# Editing a minibinder against a VapC ribonuclease

The target was a VapC toxin family PIN domain ribonuclease from Bacteroidota.

Target sequence: MNGNSYLLDTNTILYVLQGNRQIAEMINEKDLFVSFITELELLGYKNIAENDRIKIENFLSECTIVDINPIIKANTIEIRRKYGVKLPDAIVAGTALFLEIPLITADKGFNKMEEIRLILAEIQ

Starting binder sequence: QFPFSSSSLFSPSQRRALRILRSWYGELIEEALREGDEEEARELAEEYREVSRAIREADEEARRAQ

Modelled complex:
Amino acid sequence: MNGNSYLLDTNTILYVLQGNRQIAEMINEKDLFVSFITELELLGYKNIAENDRIKIENFLSECTIVDINPIIKANTIEIRRKYGVKLPDAIVAGTALFLEIPLITADKGFNKMEEIRLILAEIQ
Amino acid sequence: QFPFSSSSLFSPSQRRALRILRSWYGELIEEALREGDEEEARELAEEYREVSRAIREADEEARRAQ
């Protein structure tokens, strides 16, 4: 049951909220998942305008927020050790592995991670 | 780039997640030091400090909102 489910990272969500139609079409009517770290990044954004915060909260209310668990922690540590990425990115990748769903991202830094299924979004 | 900001009001569960994240950074710092990886330990310490700042600010905002 994973063909209609996607994990989104922080920048992908921001691109959608800023009007990126390619990503919006890709995720339309899909089951969307977001890591707890992505939620914290979006809501912790410095000097966020009230209108932008409302947009973020509305978007997240339609997603499943994936909480911390021991399997994600183990995946995260292994990925960070293997690829040397920063912890937030390792958490996102570790979450994708836990859920066994693709990650949609514009960050080419995820390409080197052999364990995850990646859908690379192109930003115009 | 990846800011945790004092202008954010986090829920109790989100504040708990910040403390767990800080705990993970602490564990990784200890491991990096045991392995002699000083560059890794420095990077992790910087991230740990950012999370610690976010926790302090979130706790202060929660107190103001009571």

Nothing was tested at the bench; all structures and effects on binding are a model's predictions.

## Variant 1: Leu18 to Gln

The starting design served as the template. Its Leu18, in the first helix, rested against the target's Leu40. With Gln in its place, predicted binding was sharply down. The model could no longer place the binder reliably, probably because a polar amide is a poor partner for a leucine side chain.

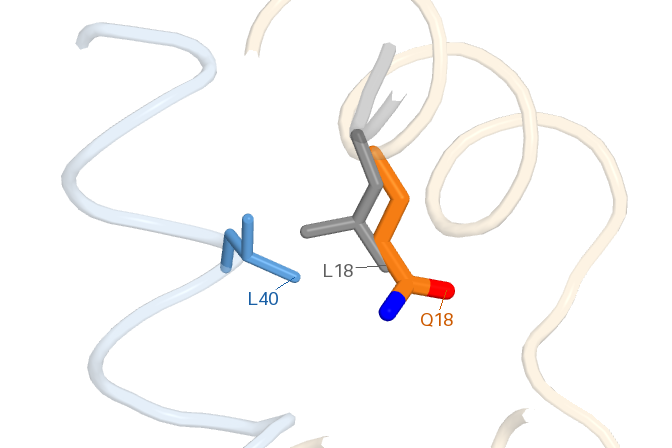
Leu18 to Gln beside the target's Leu40, with the old side chain gray, the new one orange and target residues blue. The close-ups each come from a single predicted structure, whose polar contacts are dashed; the text goes by what most predictions agree on, which may be fewer bonds.

## Variant 2: Gln14 to Ala

The binder's Gln14, in the same helix, hydrogen-bonded to the target's Glu39 and lay against both Glu39 and Leu40. Introduced into the template, Ala severely impaired modelled binding. No dependable arrangement of the complex emerged. A methyl group cannot form that hydrogen bond and covers less surface, and either loss may have mattered.

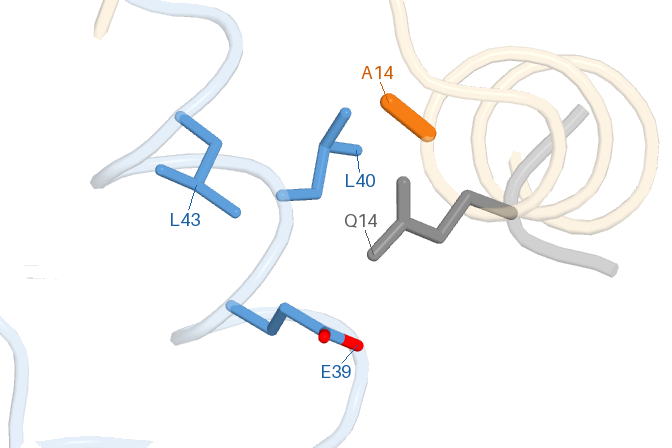
Gln14 to Ala, with the target's Glu39, Leu40 and Leu43.

## Variant 3: Leu28 to Ser and Glu47 to Tyr

Leu28, in the binder's first helix, contacted the target's Leu87, while Glu47, in the second, grazed the target's Lys86, Leu87 and Pro88. Given Ser and Tyr at these positions, the model expected greatly diminished binding. The binder's placement became uncertain. Ser may have given up hydrophobic contact, or Tyr may have added unwelcome bulk and removed a useful charge near Lys86; the effects could not be separated.

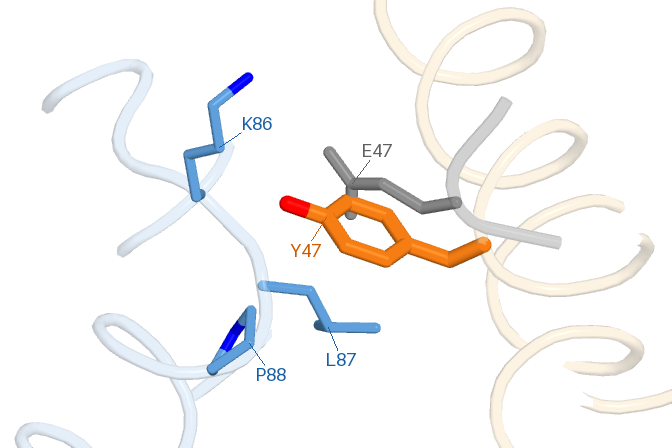
Glu47 to Tyr, with the target's Lys86, Leu87 and Pro88.

## Variant 4: Pro3 to Ser and Gln14 to Ala

Pro3, in the binder's N-terminal loop, had no lasting contact with the target, whereas Gln14 engaged the target's Glu39 and Leu40. For the two edits together, predicted binding was far down. Again the complex was poorly defined. Ala14 alone had done as much, so Ser3 evidently did not compensate.

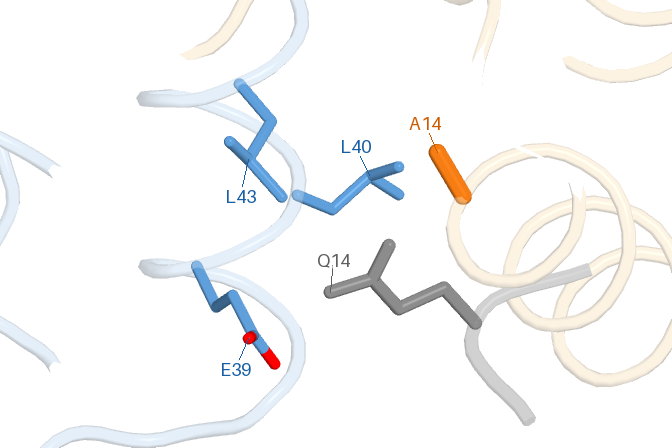
Gln14 to Ala, shown near the target's Glu39, Leu40 and Leu43.

## Variant 5: Trp24 to Asn

Trp24, in the binder's first helix, nestled among the target's Ile68, Lys73, Thr76 and Ile91. Substituting Asn greatly impaired predicted binding, and the model found no convincing fit. A small polar side chain probably could not cover this largely nonpolar patch as an aromatic ring did.

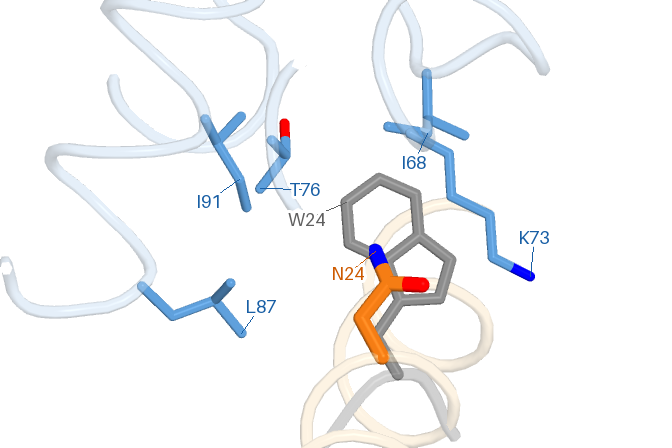
Trp24 to Asn, with the target's Ile68, Lys73, Thr76, Leu87 and Ile91.

## Variant 6: Glu27 to Asp and Glu40 to Lys

Both binder glutamates formed salt bridges: Glu27, in the first helix, with the target's Lys73, and Glu40, in the second, with its Arg80. Given Asp27 and Lys40, the model expected much diminished binding. It could not settle on a position for the binder. Lys40 would bring a positive charge toward Arg80, a plausible source of repulsion, but the shorter reach of Asp27 may also have contributed.

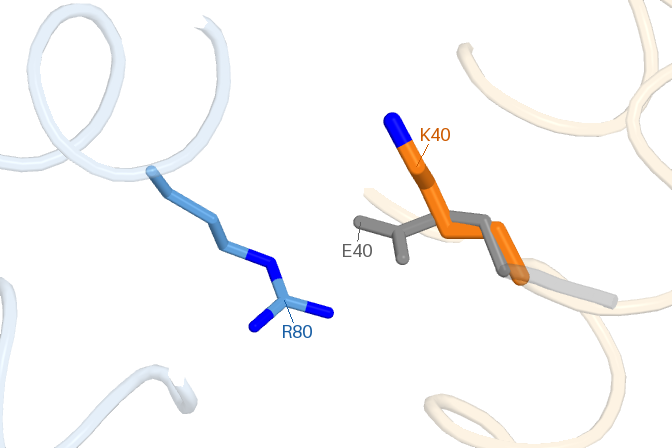
Glu40 to Lys, with the target's Arg80.

## Variant 7: Trp24 to Asn and Glu31 to Tyr

Trp24 covered the patch around the target's Ile68 and Thr76, and Glu31, farther along the same binder helix, formed a salt bridge with the target's Arg81. The prediction for the paired edits put binding steeply down, with no reliable model of the complex. Because Asn24 alone had produced such a loss, the result said little about Tyr31.

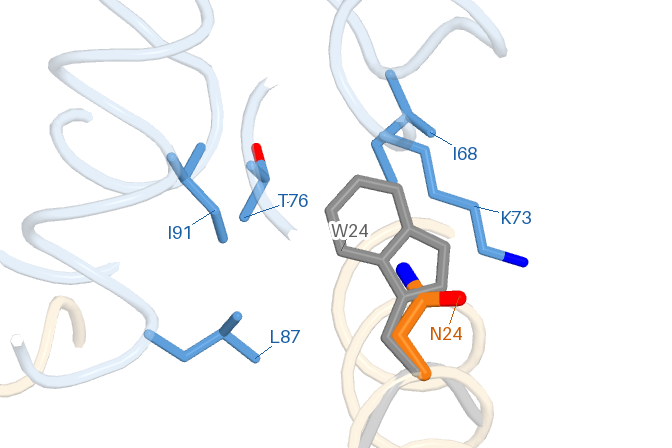
Trp24 to Asn, with the variant laid onto the earlier design's pose and the target's Ile68, Lys73, Thr76, Leu87 and Ile91 drawn.

## Variant 8: Glu31 to Gln

This edit removed the charge from the binder's Glu31, the partner of the target's Arg81, while keeping its size. It did not appreciably alter modelled binding, and the template was retained. Gln31 only brushed Arg81, but the binder's Glu35 took up a salt bridge with that arginine, and its Leu28 gained contact with the target's Ile77. The neighboring acid may have made up for the lost charge.

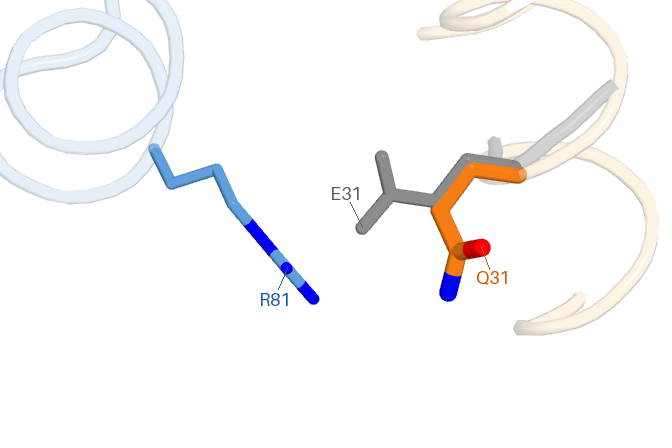
Glu31 to Gln, with the target's Arg81.

## Variant 9: Glu27 to Gln

Here the same substitution fell on the binder's Glu27, which paired with the target's Lys73. Given Gln27, the model expected diminished binding. The amide kept only a marginal contact with the lysine, and no replacement salt bridge appeared, suggesting that negative charge mattered at this position.

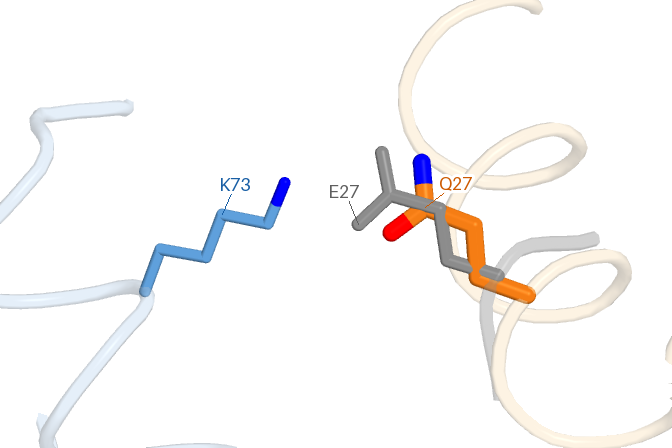
Glu27 to Gln, with the target's Lys73.

## Variant 10: Phe2 to Met and Phe10 to Gln

In the binder's N-terminal loop, Phe2 leaned on the target's Glu41, and Phe10 lay across its Leu40, Leu43 and Gly44. With both replaced, predicted binding was down. Neither new residue held on to the target. Hydrogen bonds from the binder's Leu9 backbone to the target's Arg53, and from its Gln14 to the target's Glu39, also disappeared. The rings may have anchored this whole segment, although neither edit was tested alone.

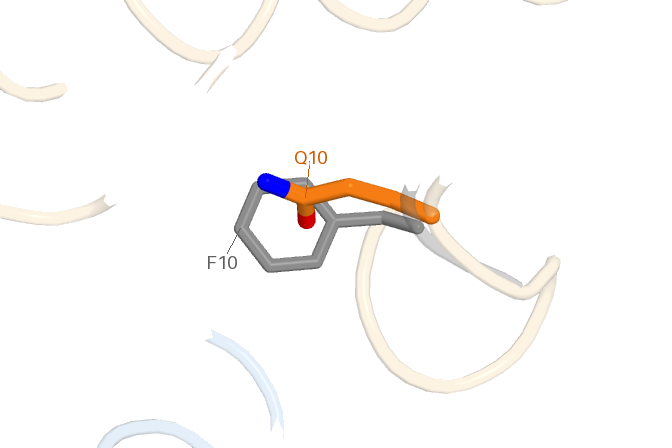
Phe10 to Gln, with the old binder laid onto the new pose and no target residue close enough to be drawn.

## Variant 11: Ser6 to Gly

Ser6, also in the binder's loop, made no persistent contact with the target. Changing it to Gly boosted predicted binding, and this variant became the template. Gly6 likewise stayed free of the target, while the binder's Leu28 gained contact with the target's Ile77. That contact had brought no gain in variant 8, so it was a weak explanation. Glycine permits unusual backbone angles and may have let the loop settle more comfortably.

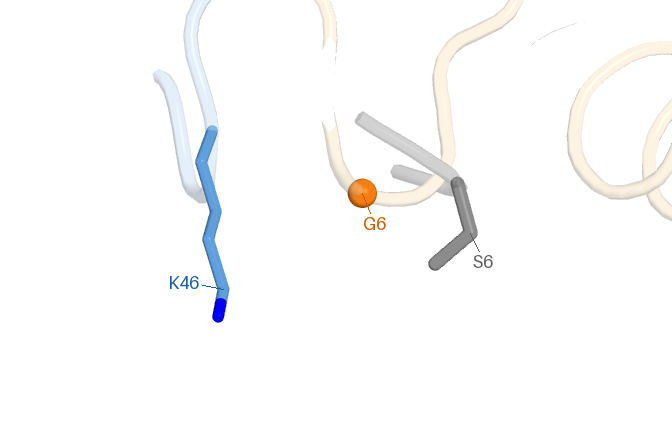
Ser6 to Gly, with the target's Lys46.

## Variant 12: Phe4 to Tyr

The binder's loop residue Phe4 sat against the target's Leu40. Given Tyr, the model expected essentially unaltered binding, so the Gly6 template stayed. Tyr4 only skimmed the target's Gly44, and the binder lost contacts from Phe2 to the target's Pro88 and from Leu28 to its Ile77. The loop apparently tolerated some rearrangement here.

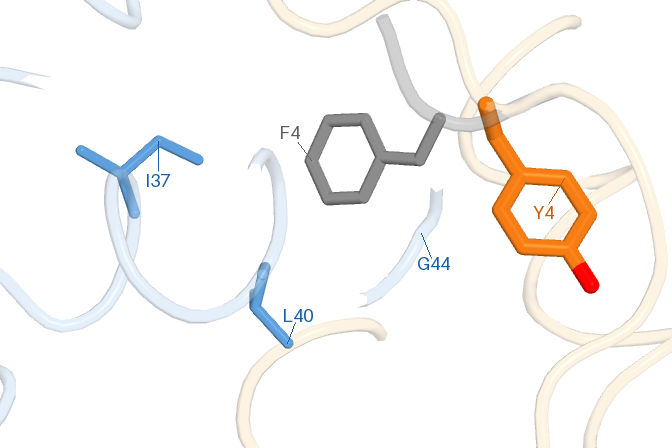
Phe4 to Tyr, with the target's Ile37, Leu40 and Gly44.

## Variant 13: Gln14 to Arg

In the Gly6 template, Gln14 still hydrogen-bonded to the target's Glu39 and touched its Leu40. For Arg at this position, computed binding was far down, and the binder's placement was unreliable. Arginine might in principle pair with Glu39, but it was probably too long for the site. Together with the Ala result, this suggested a need for glutamine's particular size and hydrogen-bonding geometry.

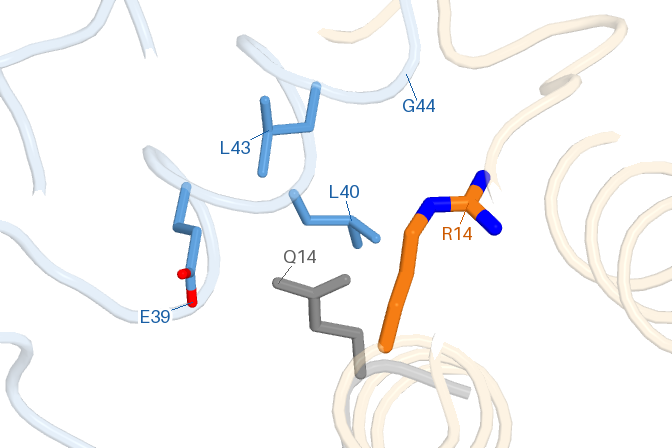
Gln14 to Arg, with the target's Glu39, Leu40, Leu43 and Gly44.

## Variant 14: Tyr25 to Phe

Tyr25, in the binder's first helix, pressed against the target's Leu87. Removing its hydroxyl group severely impaired predicted binding. Phe25 still met Leu87, so the contacts did not explain the loss. The hydroxyl may have had a polar role or helped to support the binder's own structure.

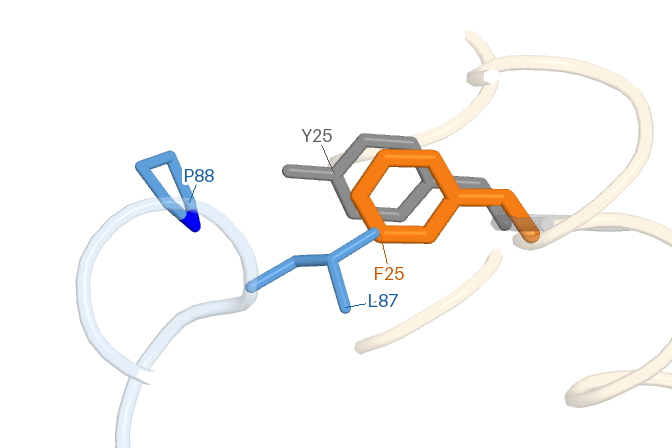
Tyr25 to Phe, with the target's Leu87 and Pro88.

## Variant 15: Ser23 to Asp and Trp24 to Phe

In the binder's first helix, Ser23 had no regular target partner, while Trp24 contacted the target's Ile68, Lys73, Thr76 and Ile91. Given Asp23 and Phe24, the model expected improved binding, and both joined Gly6 in the template.

Asp23 remained out of contact. Phe24 kept Ile68, Lys73 and Thr76 but exchanged Ile91 for Ile77 and Leu87. The binder's Glu47 gained a salt bridge with the target's Lys86, while its Gln14, Ile20 and Leu28 lost packing against the target's Leu40, Ile68 and Ile77, respectively. Unlike Asn, Phe preserved a nonpolar ring, which may have suited the patch, but the gain could not be assigned to either edit alone.

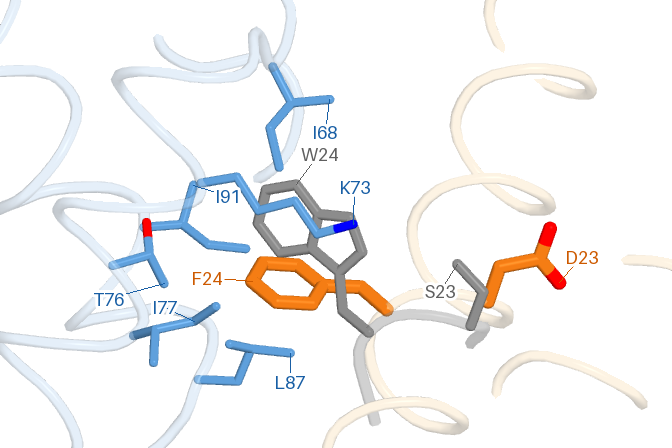
Trp24 to Phe and Ser23 to Asp, with the target's Ile68, Lys73, Thr76, Ile77, Leu87 and Ile91.

## Variant 16: Tyr25 to Phe

This edit was repeated on the new template, where Tyr25, now next to Phe24, still contacted the target's Leu87. Predicted binding was again sharply down. Phe25 kept that contact, but the binder's Phe2 left the target's Glu41, and its Glu47 lost the salt bridge with Lys86. A large loss in both backgrounds pointed to the hydroxyl itself, though its role remained unclear.

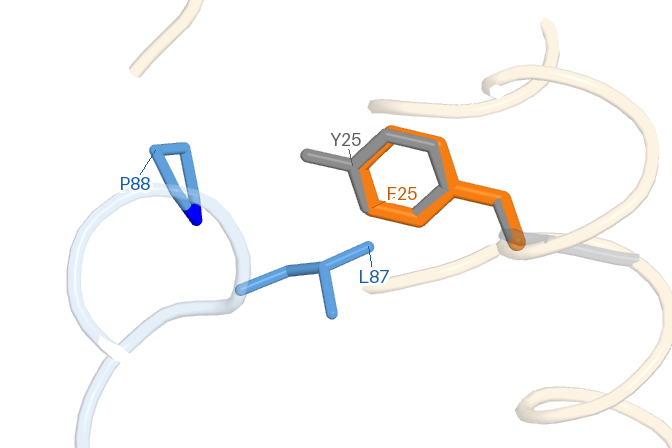
Tyr25 to Phe in the Phe24 template, with the target's Leu87 and Pro88.

## Variant 17: Glu40 to Asp

Glu40, in the binder's second helix, formed a salt bridge with the target's Arg80. Shortening it to Asp boosted modelled binding, and the edit was kept. Asp40 preserved the salt bridge, while the binder's Phe2 lost a contact with the target's Ile37. The contacts offered no clear reason for the gain, although a shorter acid may give up less freedom of motion when it pairs with the arginine.

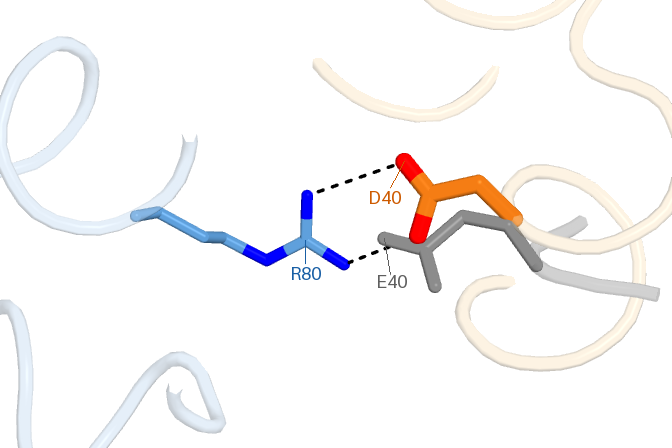
Glu40 to Asp, with the target's Arg80.

## The resulting design

Variant 17 was the best overall, carrying Ser6 to Gly, Ser23 to Asp, Trp24 to Phe and Glu40 to Asp. Its interface was modelled with confidence, and its predicted binding was far better than that of the starting design.

Final binder sequence: QFPFSGSSLFSPSQRRALRILRDFYGELIEEALREGDEEDARELAEEYREVSRAIREADEEARRAQ

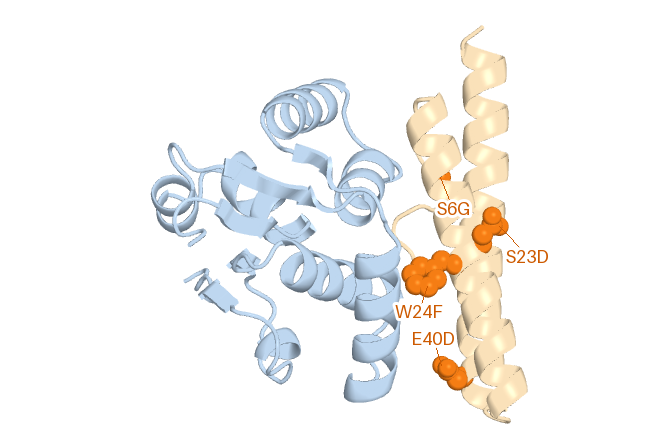
The whole final complex, with the target pale blue, the binder pale orange and side chains that differ from the start as orange spheres.

## What the target wants from a binder

The predictions favored nonpolar cover for two target surfaces. Around the target's Ile37, Leu40 and Leu43, the binder supplied Phe4, Phe10, Leu18 and Leu21, with Gln14 hydrogen-bonding to the target's Glu39. Around the target's Ile68, Thr76, Ile77 and Leu87, it supplied an aromatic ring at position 24, along with Tyr25 and Leu28. Gly was preferred to Ser at position 6 of the binder's loop.

They also favored acids facing the target's basic residues: Glu27 for Lys73, and Asp40 for Arg80. The binder's Glu47 paired with the target's Lys86, and Glu31 and Glu35 shared its Arg81, although the charge at position 31 appeared dispensable.

The single edits to avoid, by these predictions, were Ala or Arg at binder position 14, Gln at 18 or 27, Asn at 24 and Phe at 25. Polar residues at 10 or 28 and a positive charge at 40 were also suspect, but were seen only alongside other edits.